Researcher: The target is a HesA/MoeB/ThiF family protein from the Terrabacteria group: MLAERYQRNLGTITLEENRRLKDFRVCVIGCGGLGGYVIEELARLGIGHIIAVDGDAFQPSNLNRQLFSTEALIGKSKASAACERVHQINSEVEIQARDCFLTEENIESIITDDCHAVVDALDNISARRLLESYCGKKCLPLIHGAIAGWHGQVGVIMPGDKLFDQLYPKDAEKGVEQETGNPSFTPAVIASMEVAETLKVLLAKPGILRNKLLTIDLLEQEYDIIEL

The starting binder is a nanobody, numbered sequentially: QVQLQESGGGLVQPGGSLRLSCAASGFRVWALPMSWVRQAPGEGREWVSDIFGLEMVTYYADSVKGRFTIARDNVKNTLYLLMDSLKSDDTAVYYCARREFQNKGDPDEYYWGQGTQVTVSS

Folding the sequences together gives this model.
């Protein structure tokens, strides 16, 4: 029997597919602008196990866009707040908070062999490269999203793919970072697309964004898929 | 459909400054690596600078480090090259380029603009 809380999933996914969600484990790297929405939506869908990873605490500058941020939570762990939020949404979801930054030394203890997918909700290239390399080694799918201002991108990195080599072709000299802003709506849109790709990967749906980059311009309402 | 249009070139004295612009259409300038490349009279094309990613990571050729700045305005879909402390050997046609990631065997393929002339002379 499908619990009433999941009945509105039916029609988008089948009953058999919905029953499988409880058996999946998804690791979400980042609990901020992207990660908050990713974690919220996975929990509402009924993904059985979530690992939420972030070493940061909420600051006032997060309040404009980070779903789990509140004035009362300033100074509190983002990962712990994600865990508390999920418990309030869906008691059937098992969530582990990892209050740390991902490193070469801890990644194996965080992203274990029983994970089925990893979601990139990060904001820096070096951590993304570490994640891609590890997921490739462990044969784990990695769902990528990035935002800046009105703009975002989404792609799926299957084991053996080298998306970040195509997007970031060399070791970077530290560049001048663009001050484009991070509004409330762009992370929400891109994170929701990451969740949709995650679900397609977990359920083996066709049409995942593999060897592709979906580019999104919310100001002009332009959406393009770049074949890579 | 895909177009790159450079502008902002001109004649400038040594030590002067120029800002080059590259208006793009048919794609977003932030989606794929973008470059400035220059060609002096009778010379091959010389890579000048790259910018890539929503994170705006930049690279520079040694000959221009500290003098040139690559920038990108995602809203205007425009790439820039701010050139300071110009020297006579910076005289060249400057091209805006996008790296092509096709099913071809050459990852260094580029889609090129038409170029804009920069002349540094007294």
């Amino acid at each position: 029997m499908l619990a009433e809380r999941y009945q509105r999933n039916l029609g988008t996914i089948t009953l058999e597919e919905n029953r499988r969600l409880k058996d999946f484990r998804v690791c979400v790297i980042g609990c901020g602008g992207l990660g908050g929405y990713v974690i919220e939506e996975l929990a509402r869908l009924g993904i059985g196990h979530i690992i939420a990873v972030d070493g940061d605490a909420f600051q006032p500058s997060n309040l404009n866009r980070q779903l789990f941020s509140t004035e009362a939570l300033i100074g509190k762990s983002k990962a712990s707040a994600a865990c508390e939020r999920v418990h309030q949404i869906n008691s059937e979801v098992e969530i582990q908070a990892r209050d740390c930054f991902l490193t070469e030394e801890n990644i194996e203890s965080i992203i274990t062999d029983d994970c089925h997918a990893v979601v990139d909700a990060l904001d820096n290239i070096s951590a993304r490269r570490l994640l891609e390399s590890y997921c490739g080694k462990k044969c784990l799918p990695l769902i990528h999203g990035a935002i800046a201002g009105w703009h975002g991108q989404v792609g799926v990195i299957m084991p053996g793919d080298k998306l970040f080599d195509q997007l970031y072709p060399k070791d970077a000299e530290k560049g001048v970072e663009q001050e484009t802003g991070n509004p409330s709506f762009t992370p929400a849109v891109i994170a929701s697309m990451e969740v949709a790709e995650t679900l397609k990967v977990l359920l083996a749906k066709p049409g995942i964004l593999r060897n592709k980059l979906l580019t999104i311009d919310l100001l002009e309402q332009e959406y393009d898929i770049i074949e890579l | 459909q895909v177009q790159l249009q450079e502008s902002g070139g001109g004649l400038v004295q040594p030590g002067g400054s120029l800002r080059l612009s590259c208006a793009a259409s048919g794609f977003r300038v932030w989606a794929l690596p973008m470059s400035w490349v220059r060609q002096a009279p009778g010379e091959g094309r010389e890579w000048v600078s790259d910018i890539f990613g929503l994170e705006m990571v930049t690279y520079y050729a040694d000959s221009v480090k500290g003098r040139f700045t690559i920038a990108r305005d995602n809203v205007k879909n425009t790439l820039y090259l701010l050139m300071d402390s110009l020297k006579s050997d910076d005289t060249a046609v400057y091209y805006c380029a996008r790296r092509e990631f096709q099913n071809k065997g050459d990852p260094d393929e580029y889609y090129w603009g038409q170029g804009t002339q920069v002349t540094v002379s007294s």

Modeller: All structures and binding effects here are computed, and none has been checked by experiment.

Researcher: Do the binder mutations p.Arg28Tyr, p.Trp30Phe, p.Arg99Val and p.Phe101Gln cost us any binding?

Modeller: No cost; predicted binding roughly holds, and the start remains our reference. In CDR1, Tyr28 replaces salt bridges to target Asp217 and Glu222 with hydrogen bonds, while Phe30 keeps target His151 and Thr215 but loses Gly152 and Ile216. In CDR3, Val99 has no stable contact and Gln101 only grazes target Gln166.

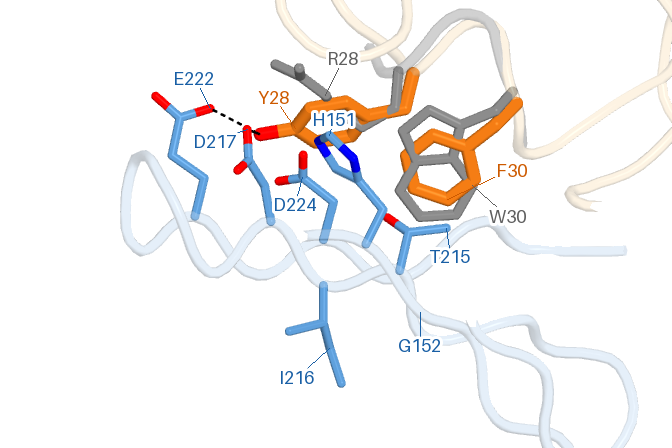
Mutations p.Trp30Phe and p.Arg28Tyr near target His151 and Asp217, with old side chains gray, new ones orange and target residues blue. In every panel, a dashed line is a polar contact in that particular model; only those that persist from model to model count as bonds in the text.

Researcher: Comment on whether p.Ala31Phe with p.Leu54Phe favours or disfavours binding.

Modeller: It disfavours predicted binding. Ala31 only brushes the target, while Leu54 in CDR2 nestles against target strand residues 146–148, Gly152 and Gln153. Both mutations add bulk, but no reliable pose emerges to show a clash.

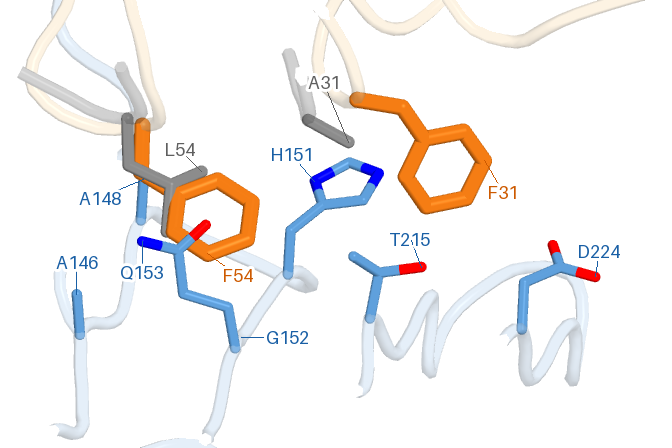
Mutations p.Leu54Phe and p.Ala31Phe near target Ala146, Gly152 and Thr215.

Researcher: Do p.Phe52Tyr, p.Leu54Phe and p.Met56Gly make this a better binder?

Modeller: No, a worse one, as modelled. In the reference, Phe52 rests on target Tyr168 and Pro169, and Met56 skims a target loop. The candidate's placement is uncertain, and these CDR2 changes cannot be separated.

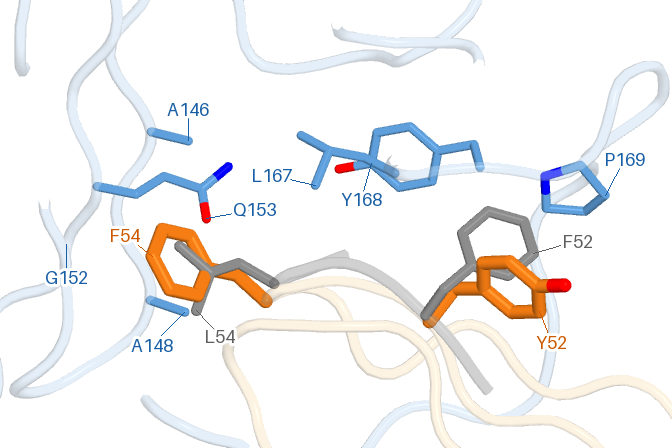
Mutations p.Leu54Phe and p.Phe52Tyr near target Ala146, Tyr168 and Pro169.

Researcher: Does p.Trp30Ile with p.Phe52Tyr cost us anything?

Modeller: Yes, predicted binding drops. Trp30 covers target His151, Gly152, Thr215 and Ile216. The smaller isoleucine may leave that patch underfilled, though no dependable structure confirms it.

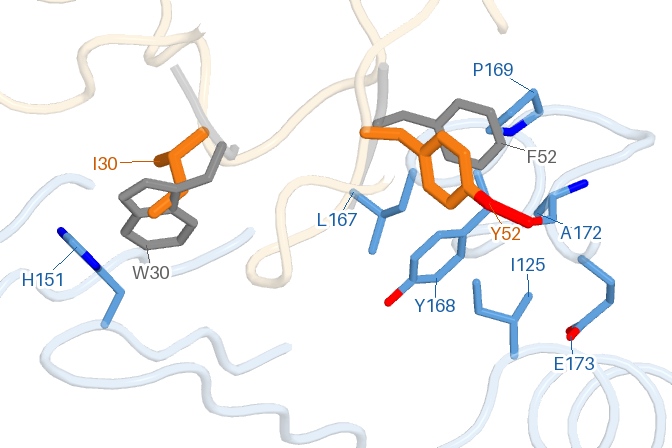
Mutations p.Phe52Tyr and p.Trp30Ile near target His151, Tyr168 and Pro169.

Researcher: Do p.Phe52Ile, p.Val57Glu, p.Thr58Asn and p.Phe101Thr favour or disfavour binding?

Modeller: They disfavour it in the prediction. They remove rings lying against target Tyr168, Pro169 and Gln166, and put a charge where Val57 meets the target's hydrophobic Ile125. Either could hurt, but the new contacts are unresolved.

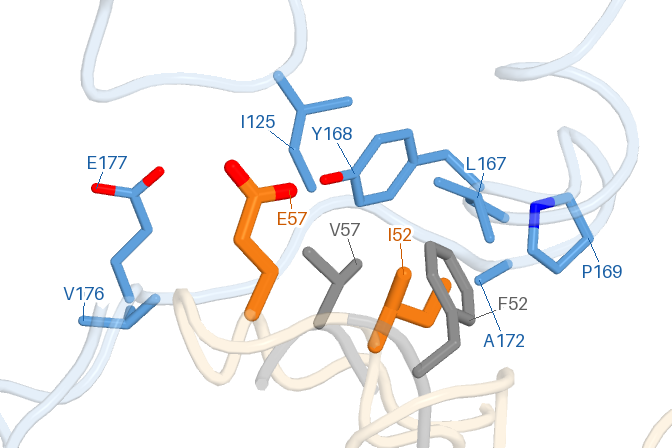
Mutations p.Phe52Ile and p.Val57Glu near target Ile125 and Tyr168.

Researcher: Do p.Ala31Phe, p.Glu100Leu and p.Asn103Asp improve the binder?

Modeller: No, it is predicted to be worse. Glu100 and Asn103 in CDR3 have no lasting target contact to lose, and Ala31 has little. With no trustworthy pose, the contacts leave this unexplained.

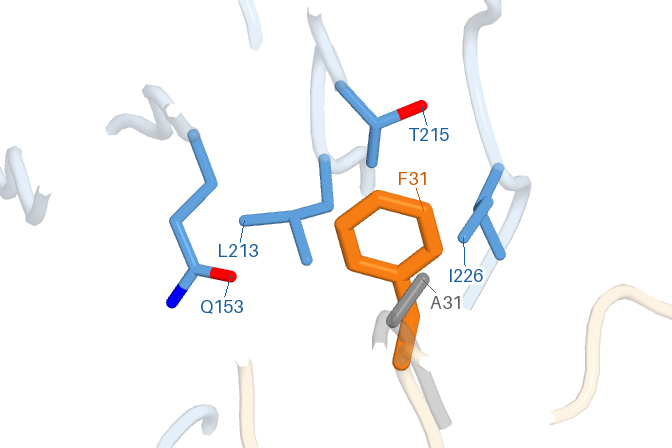
Mutation p.Ala31Phe near target Leu213, Thr215 and Ile226.

Researcher: Is there a cost to p.Phe52Ile, p.Leu54His, p.Tyr59Gln and p.Arg99Asn?

Modeller: Yes, computed binding weakens. Histidine brings polarity to Leu54's largely hydrophobic site, and glutamine may lose Tyr59's hydrogen bond to the backbone of target Asp171. Both are inferences, since the candidate cannot be placed confidently.

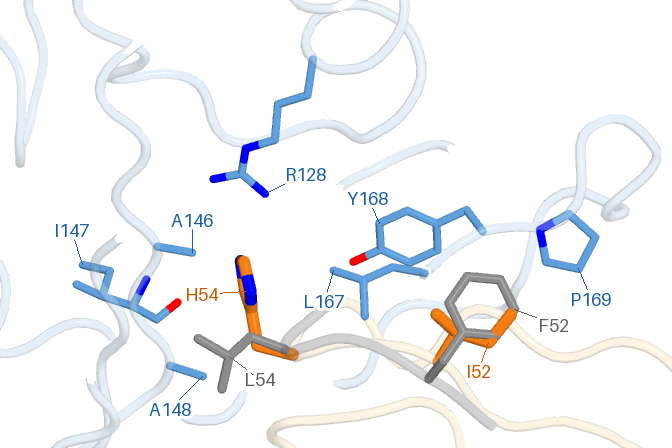
Mutations p.Leu54His and p.Phe52Ile near target Ile147 and Tyr168.

Researcher: Comment on whether p.Trp30Tyr, p.Gly53Asn, p.Glu55Asp and p.Phe101Tyr favour or disfavour binding.

Modeller: They disfavour modelled binding. Binder Glu55 forms a salt bridge with target Arg128 and a hydrogen bond with Tyr168. Aspartate keeps the charge but may fall short of them, although the pose is uncertain and the other mutations could matter.

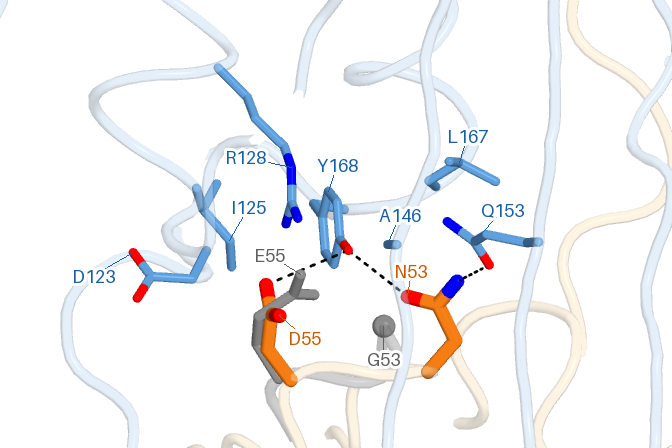
Mutations p.Glu55Asp and p.Gly53Asn near target Arg128 and Tyr168.

Researcher: Do p.Trp30Ile, p.Ala31Phe and p.Leu32Phe make a better binder?

Modeller: Yes, by prediction, and this becomes the reference. Ile30 keeps only target His151, while Phe31 now covers target His151, Gly152 and Thr215, apparently inheriting the tryptophan's role. That could explain why earlier candidates with just one of those mutations fare worse. Phe32 retains target Ile226, and Arg28 loses its bridge to target Glu222.

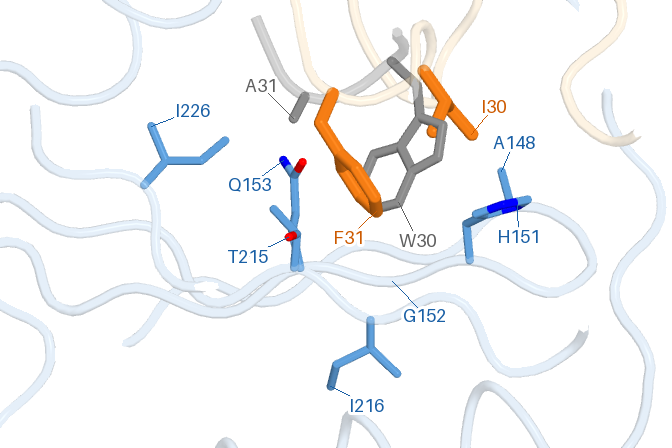
Mutations p.Ala31Phe and p.Trp30Ile near target His151, Gly152 and Thr215.

Researcher: Does p.Leu54Phe with p.Gln102Ala cost us binding?

Modeller: Yes, expected binding falls. Leu54 already fits against the target strands, and Gln102 leans on target Gln166. Either contact might suffer, but the new arrangement is unclear.

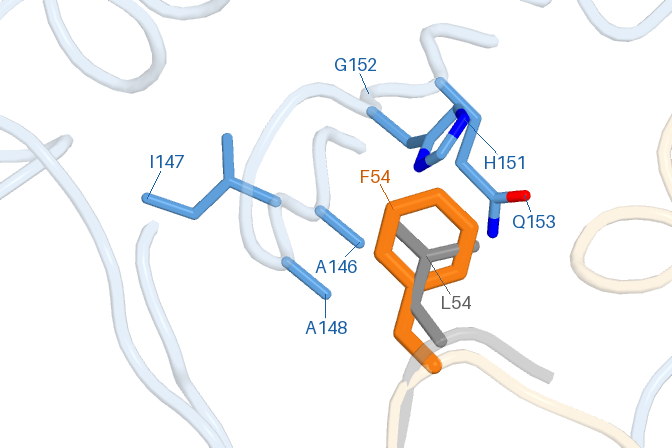
Mutation p.Leu54Phe near target Ala146, Ile147 and Gln153.

Researcher: Do p.Arg28Glu, p.Leu54Phe, p.Tyr59Trp and p.Arg99Phe favour or disfavour binding?

Modeller: Neither, as predicted, so the reference stays. Phe54 keeps leucine's contacts and adds target His151, so a ring can fit here. Glu28 hydrogen-bonds to that histidine but faces like charges on target Asp217 and Glu222. Trp59 loses hydrogen bonds to the target backbone, while Thr58 gains backbone bonding to target Glu173. Gains and losses may cancel.

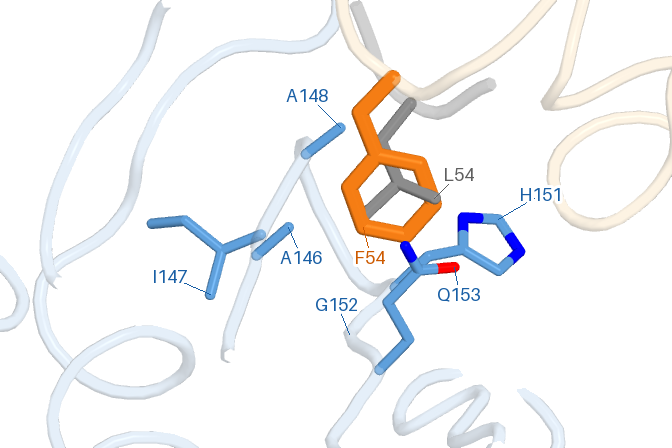
Mutation p.Leu54Phe near target Ala148, His151 and Gly152.

Researcher: Does p.Phe32Tyr with p.Phe101Arg make a better binder?

Modeller: No, a worse one in the prediction. Phe32 sits on target Ile226, and Phe101 on target Leu167, Ile226 and Leu228. A hydroxyl and a charge may suit this greasy patch poorly, though no firm pose shows it.

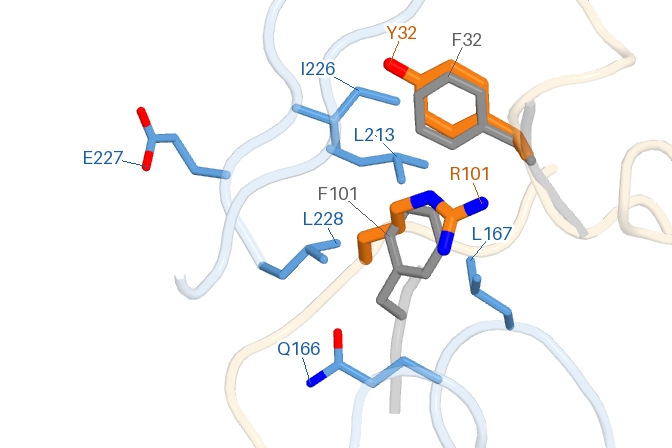
Mutations p.Phe101Arg and p.Phe32Tyr near target Leu167, Ile226 and Leu228.

Researcher: Does p.Phe52Tyr with p.Met56Gly cost us anything?

Modeller: No, it gains predicted binding and becomes the reference. Tyr52 keeps target Pro169 but loses Tyr168, and Gly56 gives up methionine's packing on target Gln178. Those contacts don't explain the gain; perhaps glycine lets CDR2 settle beside the target loop.

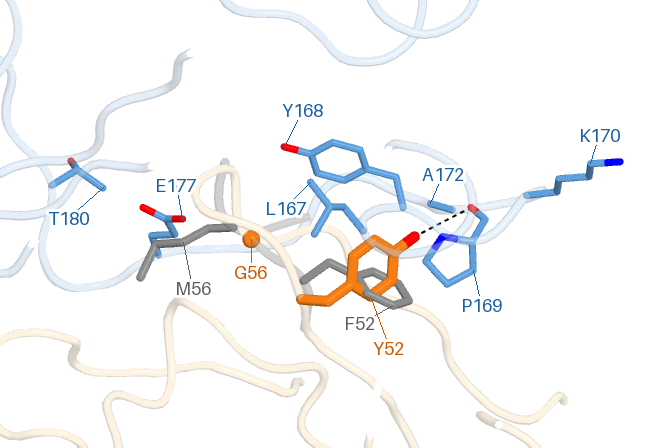
Mutations p.Phe52Tyr and p.Met56Gly near target Pro169 and Glu177.

Researcher: Comment on whether p.Leu54Phe, p.Glu100Leu and p.Phe101Asn favour or disfavour binding.

Modeller: They strongly disfavour computed binding. They alter both Leu54's strand contact and Phe101's contact with target Gln166, Leu167, Ile226 and Leu228. No credible pose results, and no single mutation can be blamed.

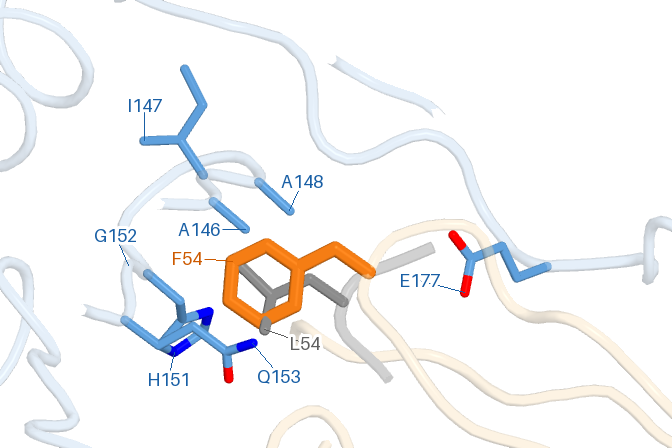
Mutation p.Leu54Phe near target Ala146, Ile147 and Gln153.

Researcher: Do p.Val29Leu, p.Phe101Asn, p.Gln102Ala and p.Asn103Asp make a better binder?

Modeller: Yes, as modelled, and all carry forward. Asn101 keeps only target Gln166, but Ala102 makes a backbone-to-backbone hydrogen bond with that residue and also presses against target Tyr168 and Pro169. Smaller side chains may let CDR3 approach more closely. Leu29 and Asp103 make no persistent contact.

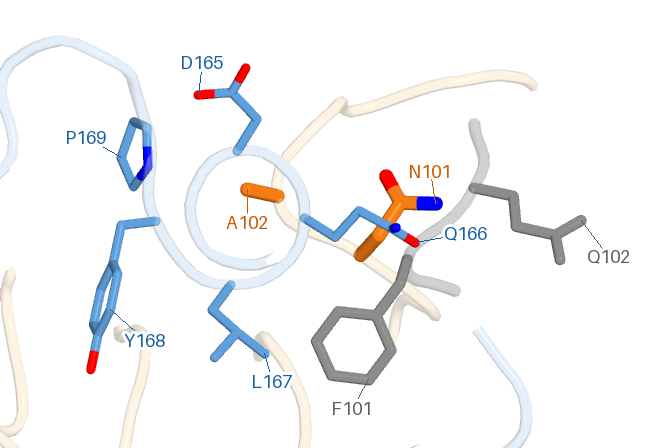
Mutations p.Gln102Ala and p.Phe101Asn near target Gln166 and Tyr168, with the old binder overlaid on the new pose.

Researcher: Does p.Arg28Lys with p.Gly105Thr cost us binding?

Modeller: No, predicted binding improves, giving a new reference. Arg28 bridges only to target Asp217, whereas Lys28 also reaches target Glu220 and Glu222. Thr105 has no steady contact, so better charge pairing is the likelier cause, though it isn't isolated.

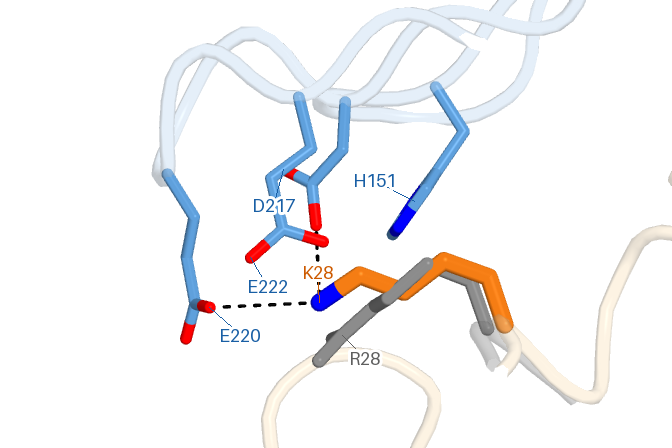
Mutation p.Arg28Lys near target Asp217, Glu220 and Glu222.

Researcher: Does p.Phe31Gly with p.Tyr59Ile favour or disfavour binding?

Modeller: It strongly disfavours predicted binding. Gly31 abandons the ring's packing on target His151, Gly152 and Thr215. Ile59 touches target Ala172 but loses Pro169 and the hydrogen bond to Asp171. Binder Glu55 also slips from target Ile125 and Glu177, suggesting wider loosening.

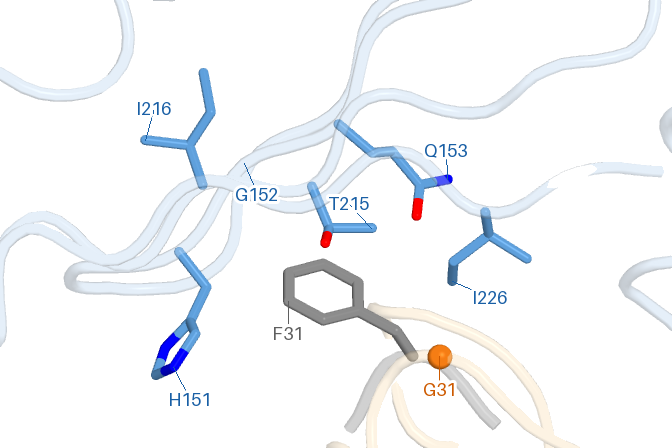
Mutation p.Phe31Gly near target His151, Gly152 and Thr215.

Researcher: Which design is best overall?

Modeller: The candidate that adds p.Arg28Lys and p.Gly105Thr, predicted to bind far better than the start: QVQLQESGGGLVQPGGSLRLSCAASGFKLIFFPMSWVRQAPGEGREWVSDIYGLEGVTYYADSVKGRFTIARDNVKNTLYLLMDSLKSDDTAVYYCARRENADKTDPDEYYWGQGTQVTVSS

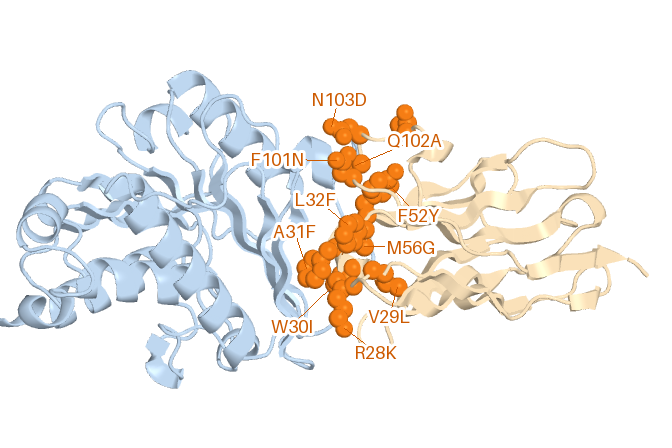
The final complex, with the target pale blue, the binder pale orange and side chains that differ from the start as orange spheres.

Researcher: What does this target want from a binder?

Modeller: In CDR1, the predictions favour Lys28 beside the target's acidic Asp217, Glu220 and Glu222, Phe31 paired with the smaller Ile30 at the target's His151 patch, and hydrophobic Phe32 on target Ile226.

In CDR2, they favour Leu54 on the target strands, Glu55 reaching target Arg128 and Tyr168, Gly56 bonding to the backbone of target Val176, and tyrosines at 52 and 59 against target Pro169. In CDR3, compact Asn101 and Ala102 suit target Gln166.

They argue against stripping the rings from binder positions 31 and 59 together, or combining Tyr32 with Arg101. No candidate replacing Leu54 comes out ahead. These preferences come from grouped mutations, so each may depend on its neighbours.